# A minibinder against a Bacteroidota polyketide cyclase

The starting design is a 65-residue minibinder with two helices. The first lies along a largely hydrophobic surface of the target, a polyketide cyclase from Bacteroidota, while the second makes little contact. All structures and binding outcomes here are computed, and none has been checked by experiment.

Target: MSDISTFESRTGKLTCTPSEIFDFVTDIRNFSQFIPDGASINKLNIERESCSFNISPLGNVNINLTEKDPHNKVIYNGNVLQSNDFSLILKIKENIAGKAEVLLRLEAHLNPLLKMMATKPIGDFLEKMVEEMEKFKNWRTAN

Starting design: QYLFVIIMNFLYFMMLLEIVEMKVKELERKGEATPESIQEVFDEAFRPYEEIQKKMEEIYKRNNS

Each mutant is built on and compared with the current lead, initially the starting design, and only a predicted improvement is carried forward. Residues belong to the binder unless introduced as the target's.

## Along the first helix

Problem. Phe10 rests against target Phe86, Leu106 and Phe125. Does Phe10 to Val give better predicted affinity than the current lead has?

Solution. No, poorer predicted affinity. The mutant has no reliable pose, so its contacts are unknown. Valine may be too short to fill this hydrophobic pocket.

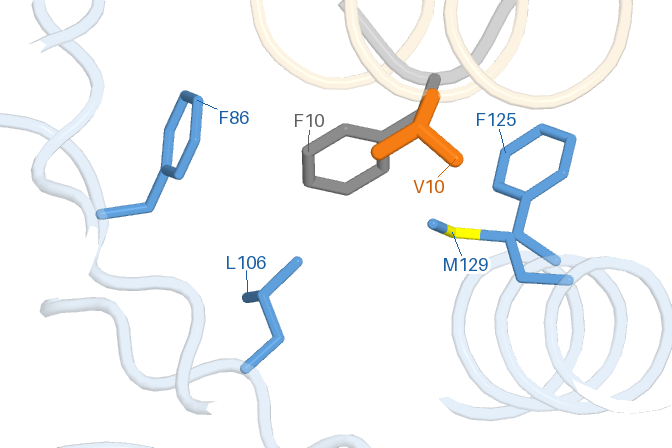
Phe10 to Val, with the old side chain gray, the new one orange, and target Phe86, Leu106, Phe125 and Met129 blue. Only one of the repeated predictions is pictured each time, with dashes for its possible hydrogen bonds; some don't hold up in repeat predictions, and the text doesn't count them.

Problem. Glu18 touches target Leu81 and Asn84 and hydrogen-bonds to target Ser83. Claim: Glu18 to Thr makes a better binder. Agree or disagree?

Solution. Disagree; predicted binding is about equal. Threonine keeps the packing and hydrogen-bonds to target Asn84 instead, apparently an even trade.

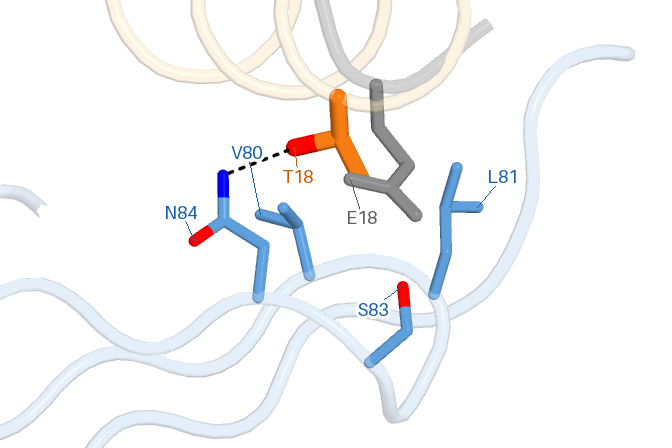
Glu18 to Thr, beside target Leu81, Ser83 and Asn84.

Problem. Leu3 touches target Met129. Does Leu3 to Phe leave binding intact?

Solution. Yes, and it improves predicted binding, making this the current lead. The ring keeps target Met129 and reaches target Phe34, Glu132, Met133 and Phe136, probably filling space that leucine leaves open.

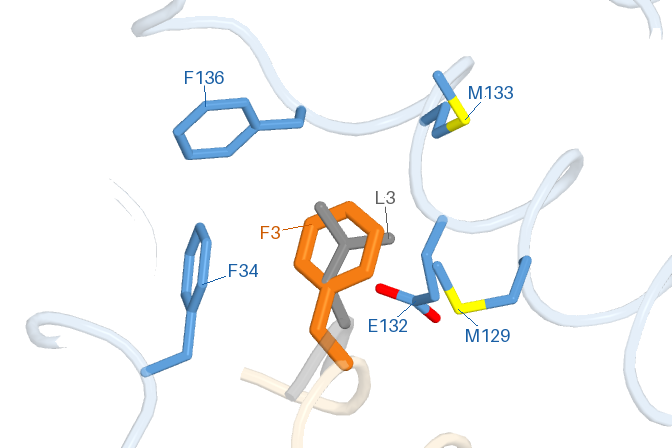
Leu3 to Phe, among target Phe34, Met129, Glu132, Met133 and Phe136.

Problem. Leu11 contacts target Phe53, Val61 and Phe86; Tyr12, target Leu58; and Phe13, target Ala118 and Pro121. Say we combine Leu11 to Ile, Tyr12 to Ala and Phe13 to Asn. Gain, loss, or no real change?

Solution. A predicted loss. Ile11 trades target Phe53 for Ile55, Ala12 only grazes target Leu58, and Asn13 loses target Ala118. Reduced hydrophobic packing is a plausible cause, though no single substitution can be blamed.

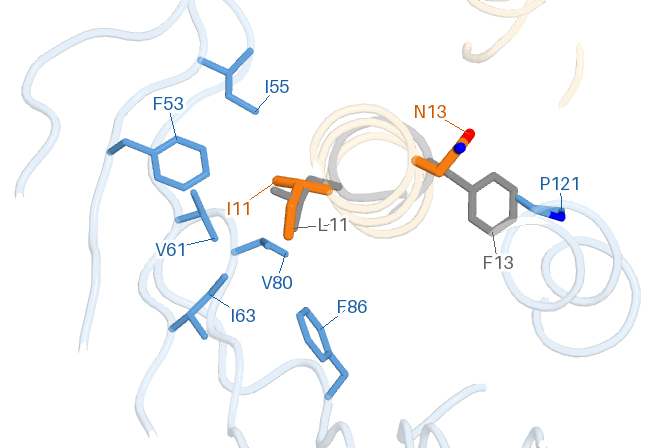
Leu11 to Ile and Phe13 to Asn, with target Phe53, Ile55, Val61, Phe86 and Pro121.

## The periphery and the central pockets

Problem. Tyr60, on the second helix, has no lasting target contact. Make a call on Tyr60 to Phe: keep, cut, or indifferent?

Solution. Indifferent; predicted binding is flat. Phenylalanine finds no steady partner either, so the hydroxyl seems unimportant.

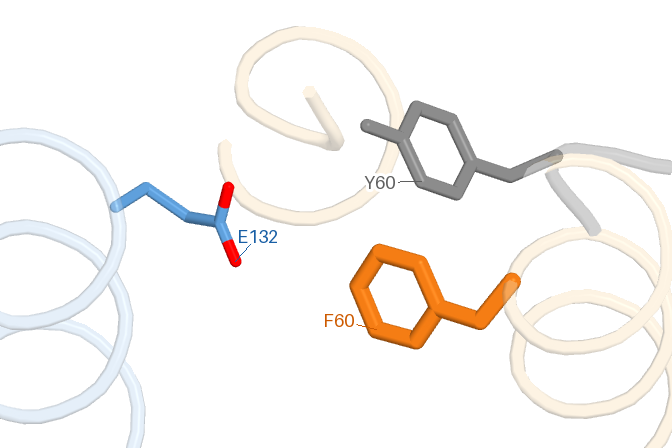
Tyr60 to Phe, with target Glu132.

Problem. Phe10 sits among target Phe86, Leu106 and Phe125. Does Phe10 to Trp weaken or strengthen the binder's grip?

Solution. It weakens the predicted grip. Tryptophan keeps those partners, but Leu11 loses target Phe86, suggesting that the larger ring disturbs neighbouring packing.

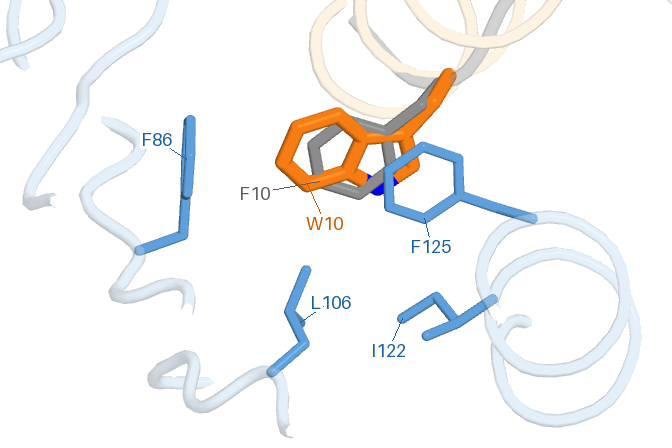
Phe10 to Trp, with target Phe86, Leu106, Ile122 and Phe125.

Problem. Leu11 meets target Phe53, Val61 and Phe86. Does Leu11 to Trp give better predicted affinity than the current lead has?

Solution. No, poorer predicted affinity. Tryptophan adds target Ile63, Gly78 and Val80, but among other shifts, Ile7 loses target Met129 and Met15 loses target Leu81. Its bulk may unsettle the helix despite the added contacts.

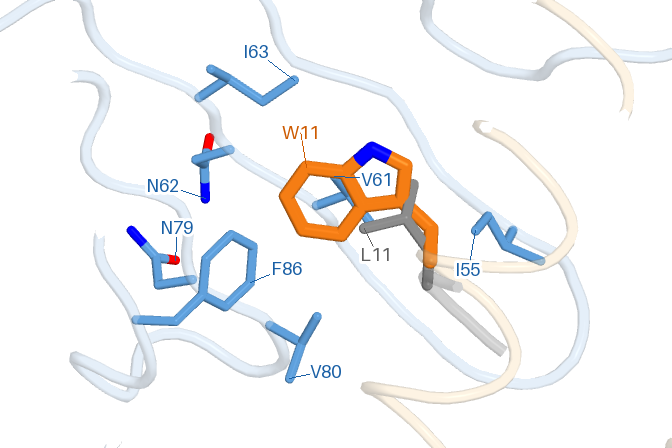
Leu11 to Trp, with target Val61, Ile63, Val80 and Phe86.

Problem. Phe10 lies against target Leu106 and the rings of target Phe86 and Phe125. Claim: Phe10 to Met makes a better binder. Agree or disagree?

Solution. Disagree; it is predicted to bind worse. Methionine loses target Phe86. Taken with valine and tryptophan, this suggests a pocket matched to phenylalanine's size and flat shape.

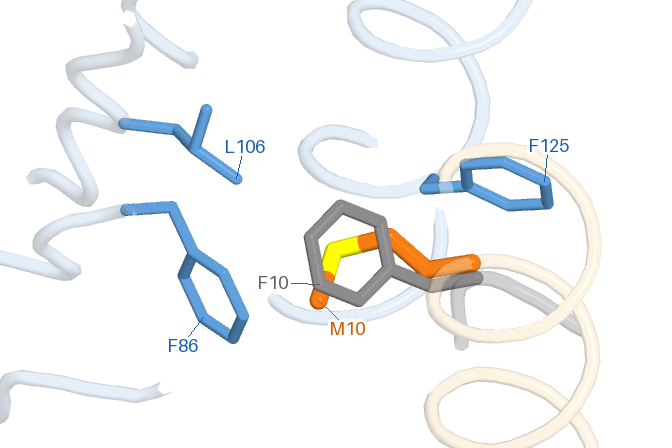
Phe10 to Met, with target Phe86, Leu106 and Phe125.

## The N terminus, flanks and core

Problem. Gln1, just ahead of the first helix, touches target Phe34. Does Gln1 to Asn leave binding intact?

Solution. Yes, predicted binding is essentially untouched. The shorter amide still reaches target Phe34, so length seems to matter little.

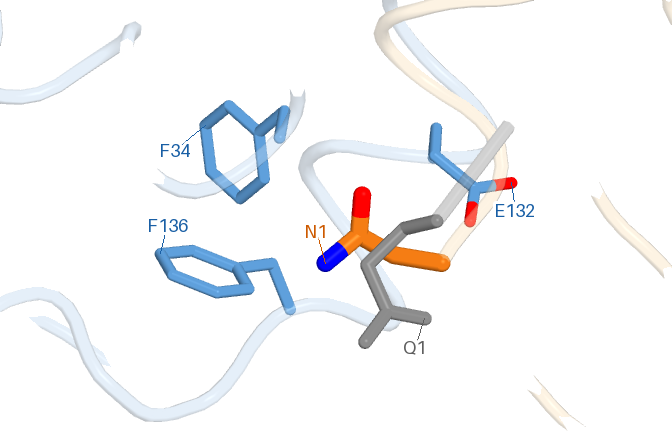
Gln1 to Asn, near target Phe34, Glu132 and Phe136.

Problem. Met14 contacts target Val80 and Phe86, and its backbone hydrogen-bonds to target Asn84. Say we introduce Met14 to Phe. Gain, loss, or no real change?

Solution. No real change is predicted. The ring adds target Ala108 and the backbone bond disappears, while Glu18 gains a hydrogen bond to target Asn84. These changes may cancel.

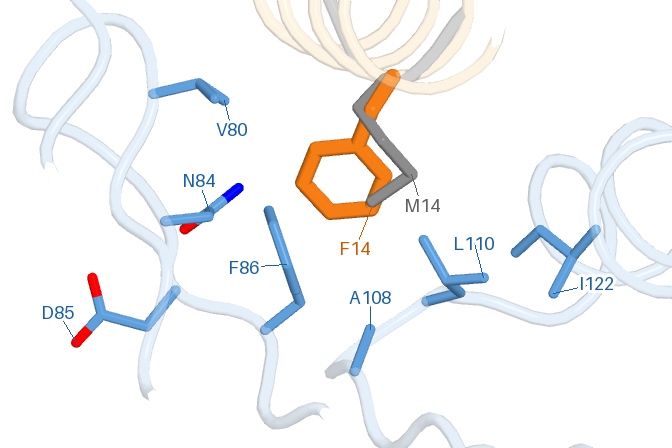
Met14 to Phe, with target Val80, Asn84, Phe86 and Ala108.

Problem. Phe42, on the second helix, leans on target Leu113 and Met117. Make a call on Phe42 to Val: keep, cut, or indifferent?

Solution. Keep; predicted binding improves, and this becomes the current lead. Valine retains target Met117, while Leu17 gains that same partner and Val20 gains target Leu114. Removing the rigid ring may let the first helix settle closer.

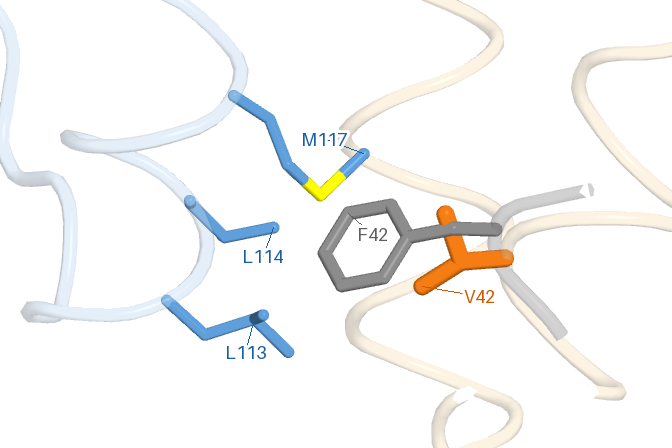
Phe42 to Val, beside target Leu113, Leu114 and Met117.

Problem. Gln1 now touches target Phe34 and Phe136. Does Gln1 to Ser weaken or strengthen the grip?

Solution. Neither; the modelled grip is essentially unchanged. Serine exchanges target Phe136 for Glu132, consistent with a tolerant chain end.

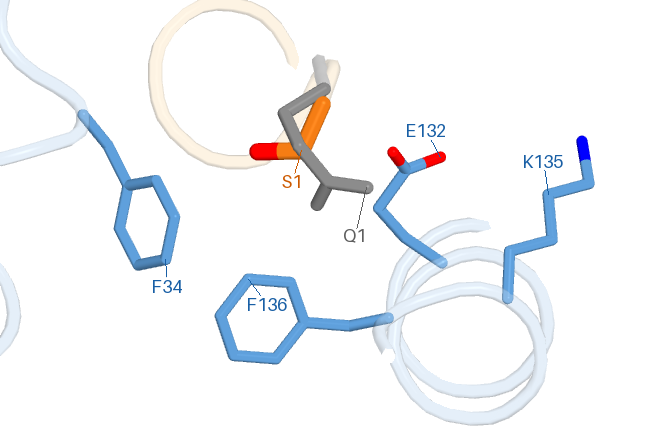
Gln1 to Ser, near target Phe34, Glu132 and Phe136.

Problem. Ile6 contacts target Phe125, Lys128, Met129 and Glu132, while Phe10 and Leu11 occupy their pockets around target Phe86. Do Ile6 to Arg, Phe10 to Tyr and Leu11 to Lys together give better predicted affinity?

Solution. No, far poorer predicted affinity, and the binder cannot be placed with confidence. Burying charges and a hydroxyl against hydrophobic side chains is probably costly, though the individual effects cannot be separated.

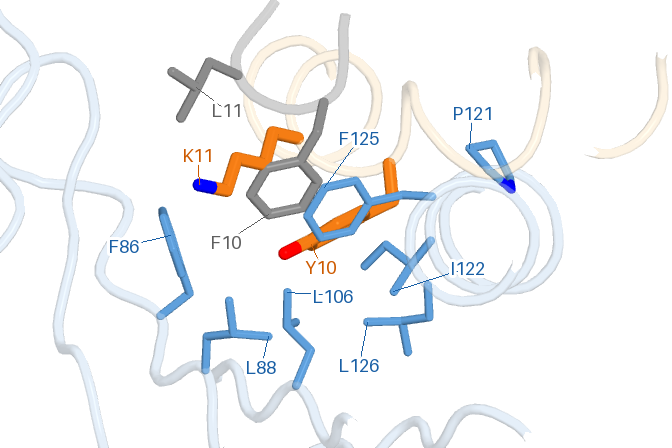
Leu11 to Lys and Phe10 to Tyr, overlaid on the current lead's pose, with target Phe86, Leu106, Ile122 and Phe125.

## The second helix and the target's strands

Problem. Pro48, within the second helix, has no persistent target contact. Claim: Pro48 to Met makes a better binder. Agree or disagree?

Solution. Agree; it is predicted to bind better and becomes the current lead. Met48 has no steady contact either, but Leu17 gains target Leu114 and Asn63 gains target Pro36. Proline interrupts helical hydrogen bonding, so replacing it may help indirectly through a more regular helix.

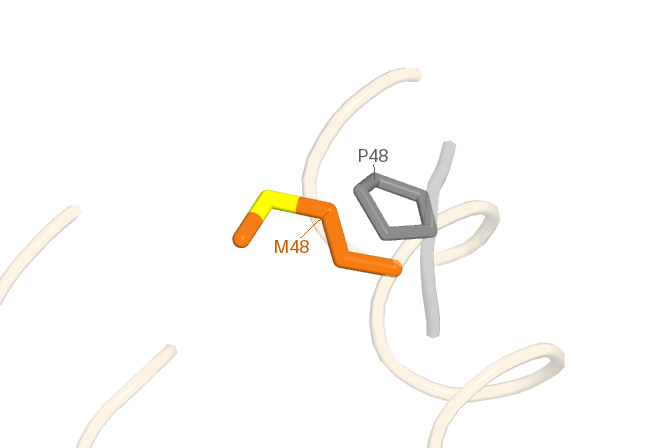
Pro48 to Met, with no target residue near enough to draw.

Problem. Met15, on the first helix, touches target Leu58 and Leu81. Does Met15 to Ile leave binding intact?

Solution. Yes, computed binding is essentially untouched. Isoleucine adds target Ile55 and Val80 without evident benefit, so either hydrophobic side chain seems sufficient.

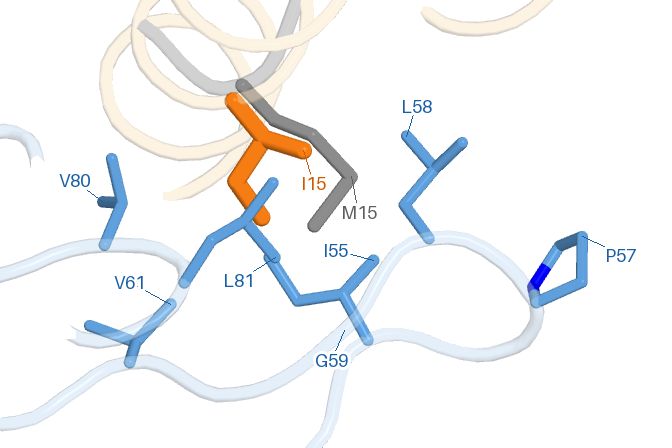
Met15 to Ile, with target Ile55, Leu58, Val80 and Leu81.

Problem. Val42 now contacts target Leu113 and Met117. Say we introduce Val42 to Met. Gain, loss, or no real change?

Solution. No real change is predicted. Methionine keeps those partners and adds target Met116. Its flexibility may avoid the crowding suspected with phenylalanine.

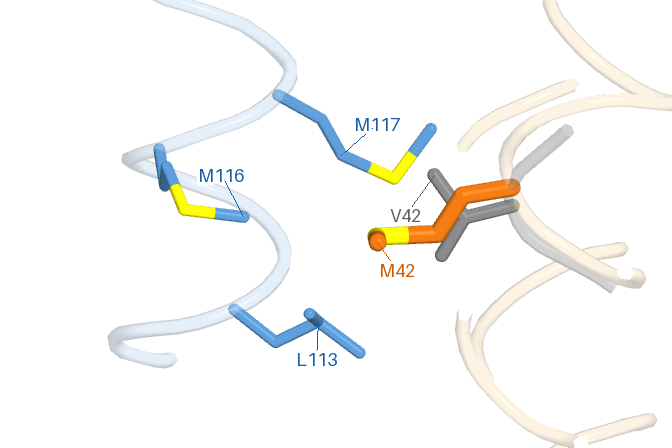
Val42 to Met, beside target Leu113, Met116 and Met117.

Problem. Gln1 touches target Phe34 and Phe136, while Met48 and Ile52 lack steady target partners. Make a call on Gln1 to Ser, Met48 to Arg and Ile52 to Phe together: keep, cut, or indifferent?

Solution. Keep; predicted binding improves, making this the current lead. Ser1 retains target Phe34, Arg48 brushes target Leu58, and Phe52 meets target Ile55. Met15 also gains target Ile55, and Leu16 and Ile19 gain target Leu58. Since Gln1 to Ser alone is neutral on an earlier lead, the second-helix substitutions are the likelier cause, though neither is isolated.

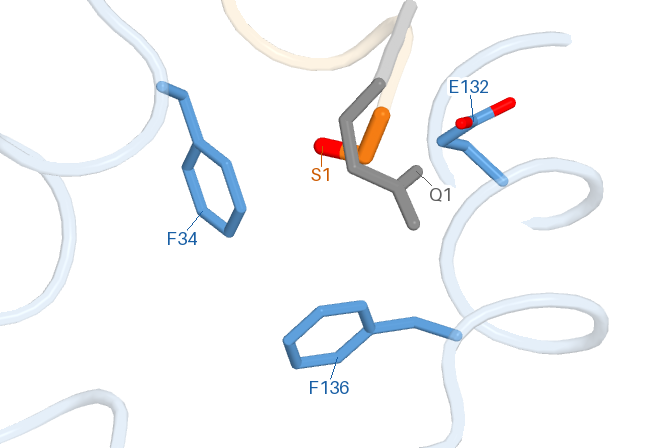
Gln1 to Ser, with target Phe34, Glu132 and Phe136.

## The whole interface

The best design carries Gln1 to Ser, Leu3 to Phe, Phe42 to Val, Pro48 to Arg and Ile52 to Phe. It is predicted to bind far better than the start, with a confidently modelled interface.

Final design: SYFFVIIMNFLYFMMLLEIVEMKVKELERKGEATPESIQEVVDEAFRRYEEFQKKMEEIYKRNNS

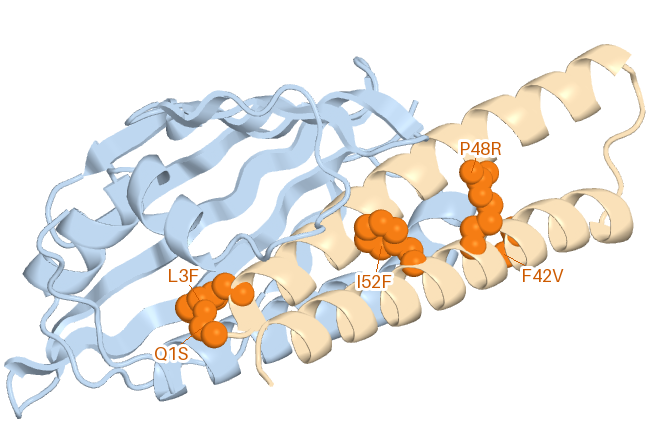
The final complex, with the target pale blue, the binder pale orange, and side chains that differ from the start as orange spheres.

The predictions favor a hydrophobic first helix with closely fitted side chains: phenylalanine at position 3 beside target Phe34 and Phe136, phenylalanine at 10 among target Phe86, Leu106 and Phe125, and leucine at 11 against the target's strands. Positions 14 and 15 accept the hydrophobic alternatives tried, and positions 1 and 18 the polar ones.

On the second helix, they favor valine or methionine over phenylalanine at 42, a helix-friendly replacement for proline at 48, and possibly an aromatic ring at 52 against target Ile55. They disfavor shrinking or enlarging Phe10, placing tryptophan at 11, and the combined substitutions that strip rings from the first helix or put charges on its buried face.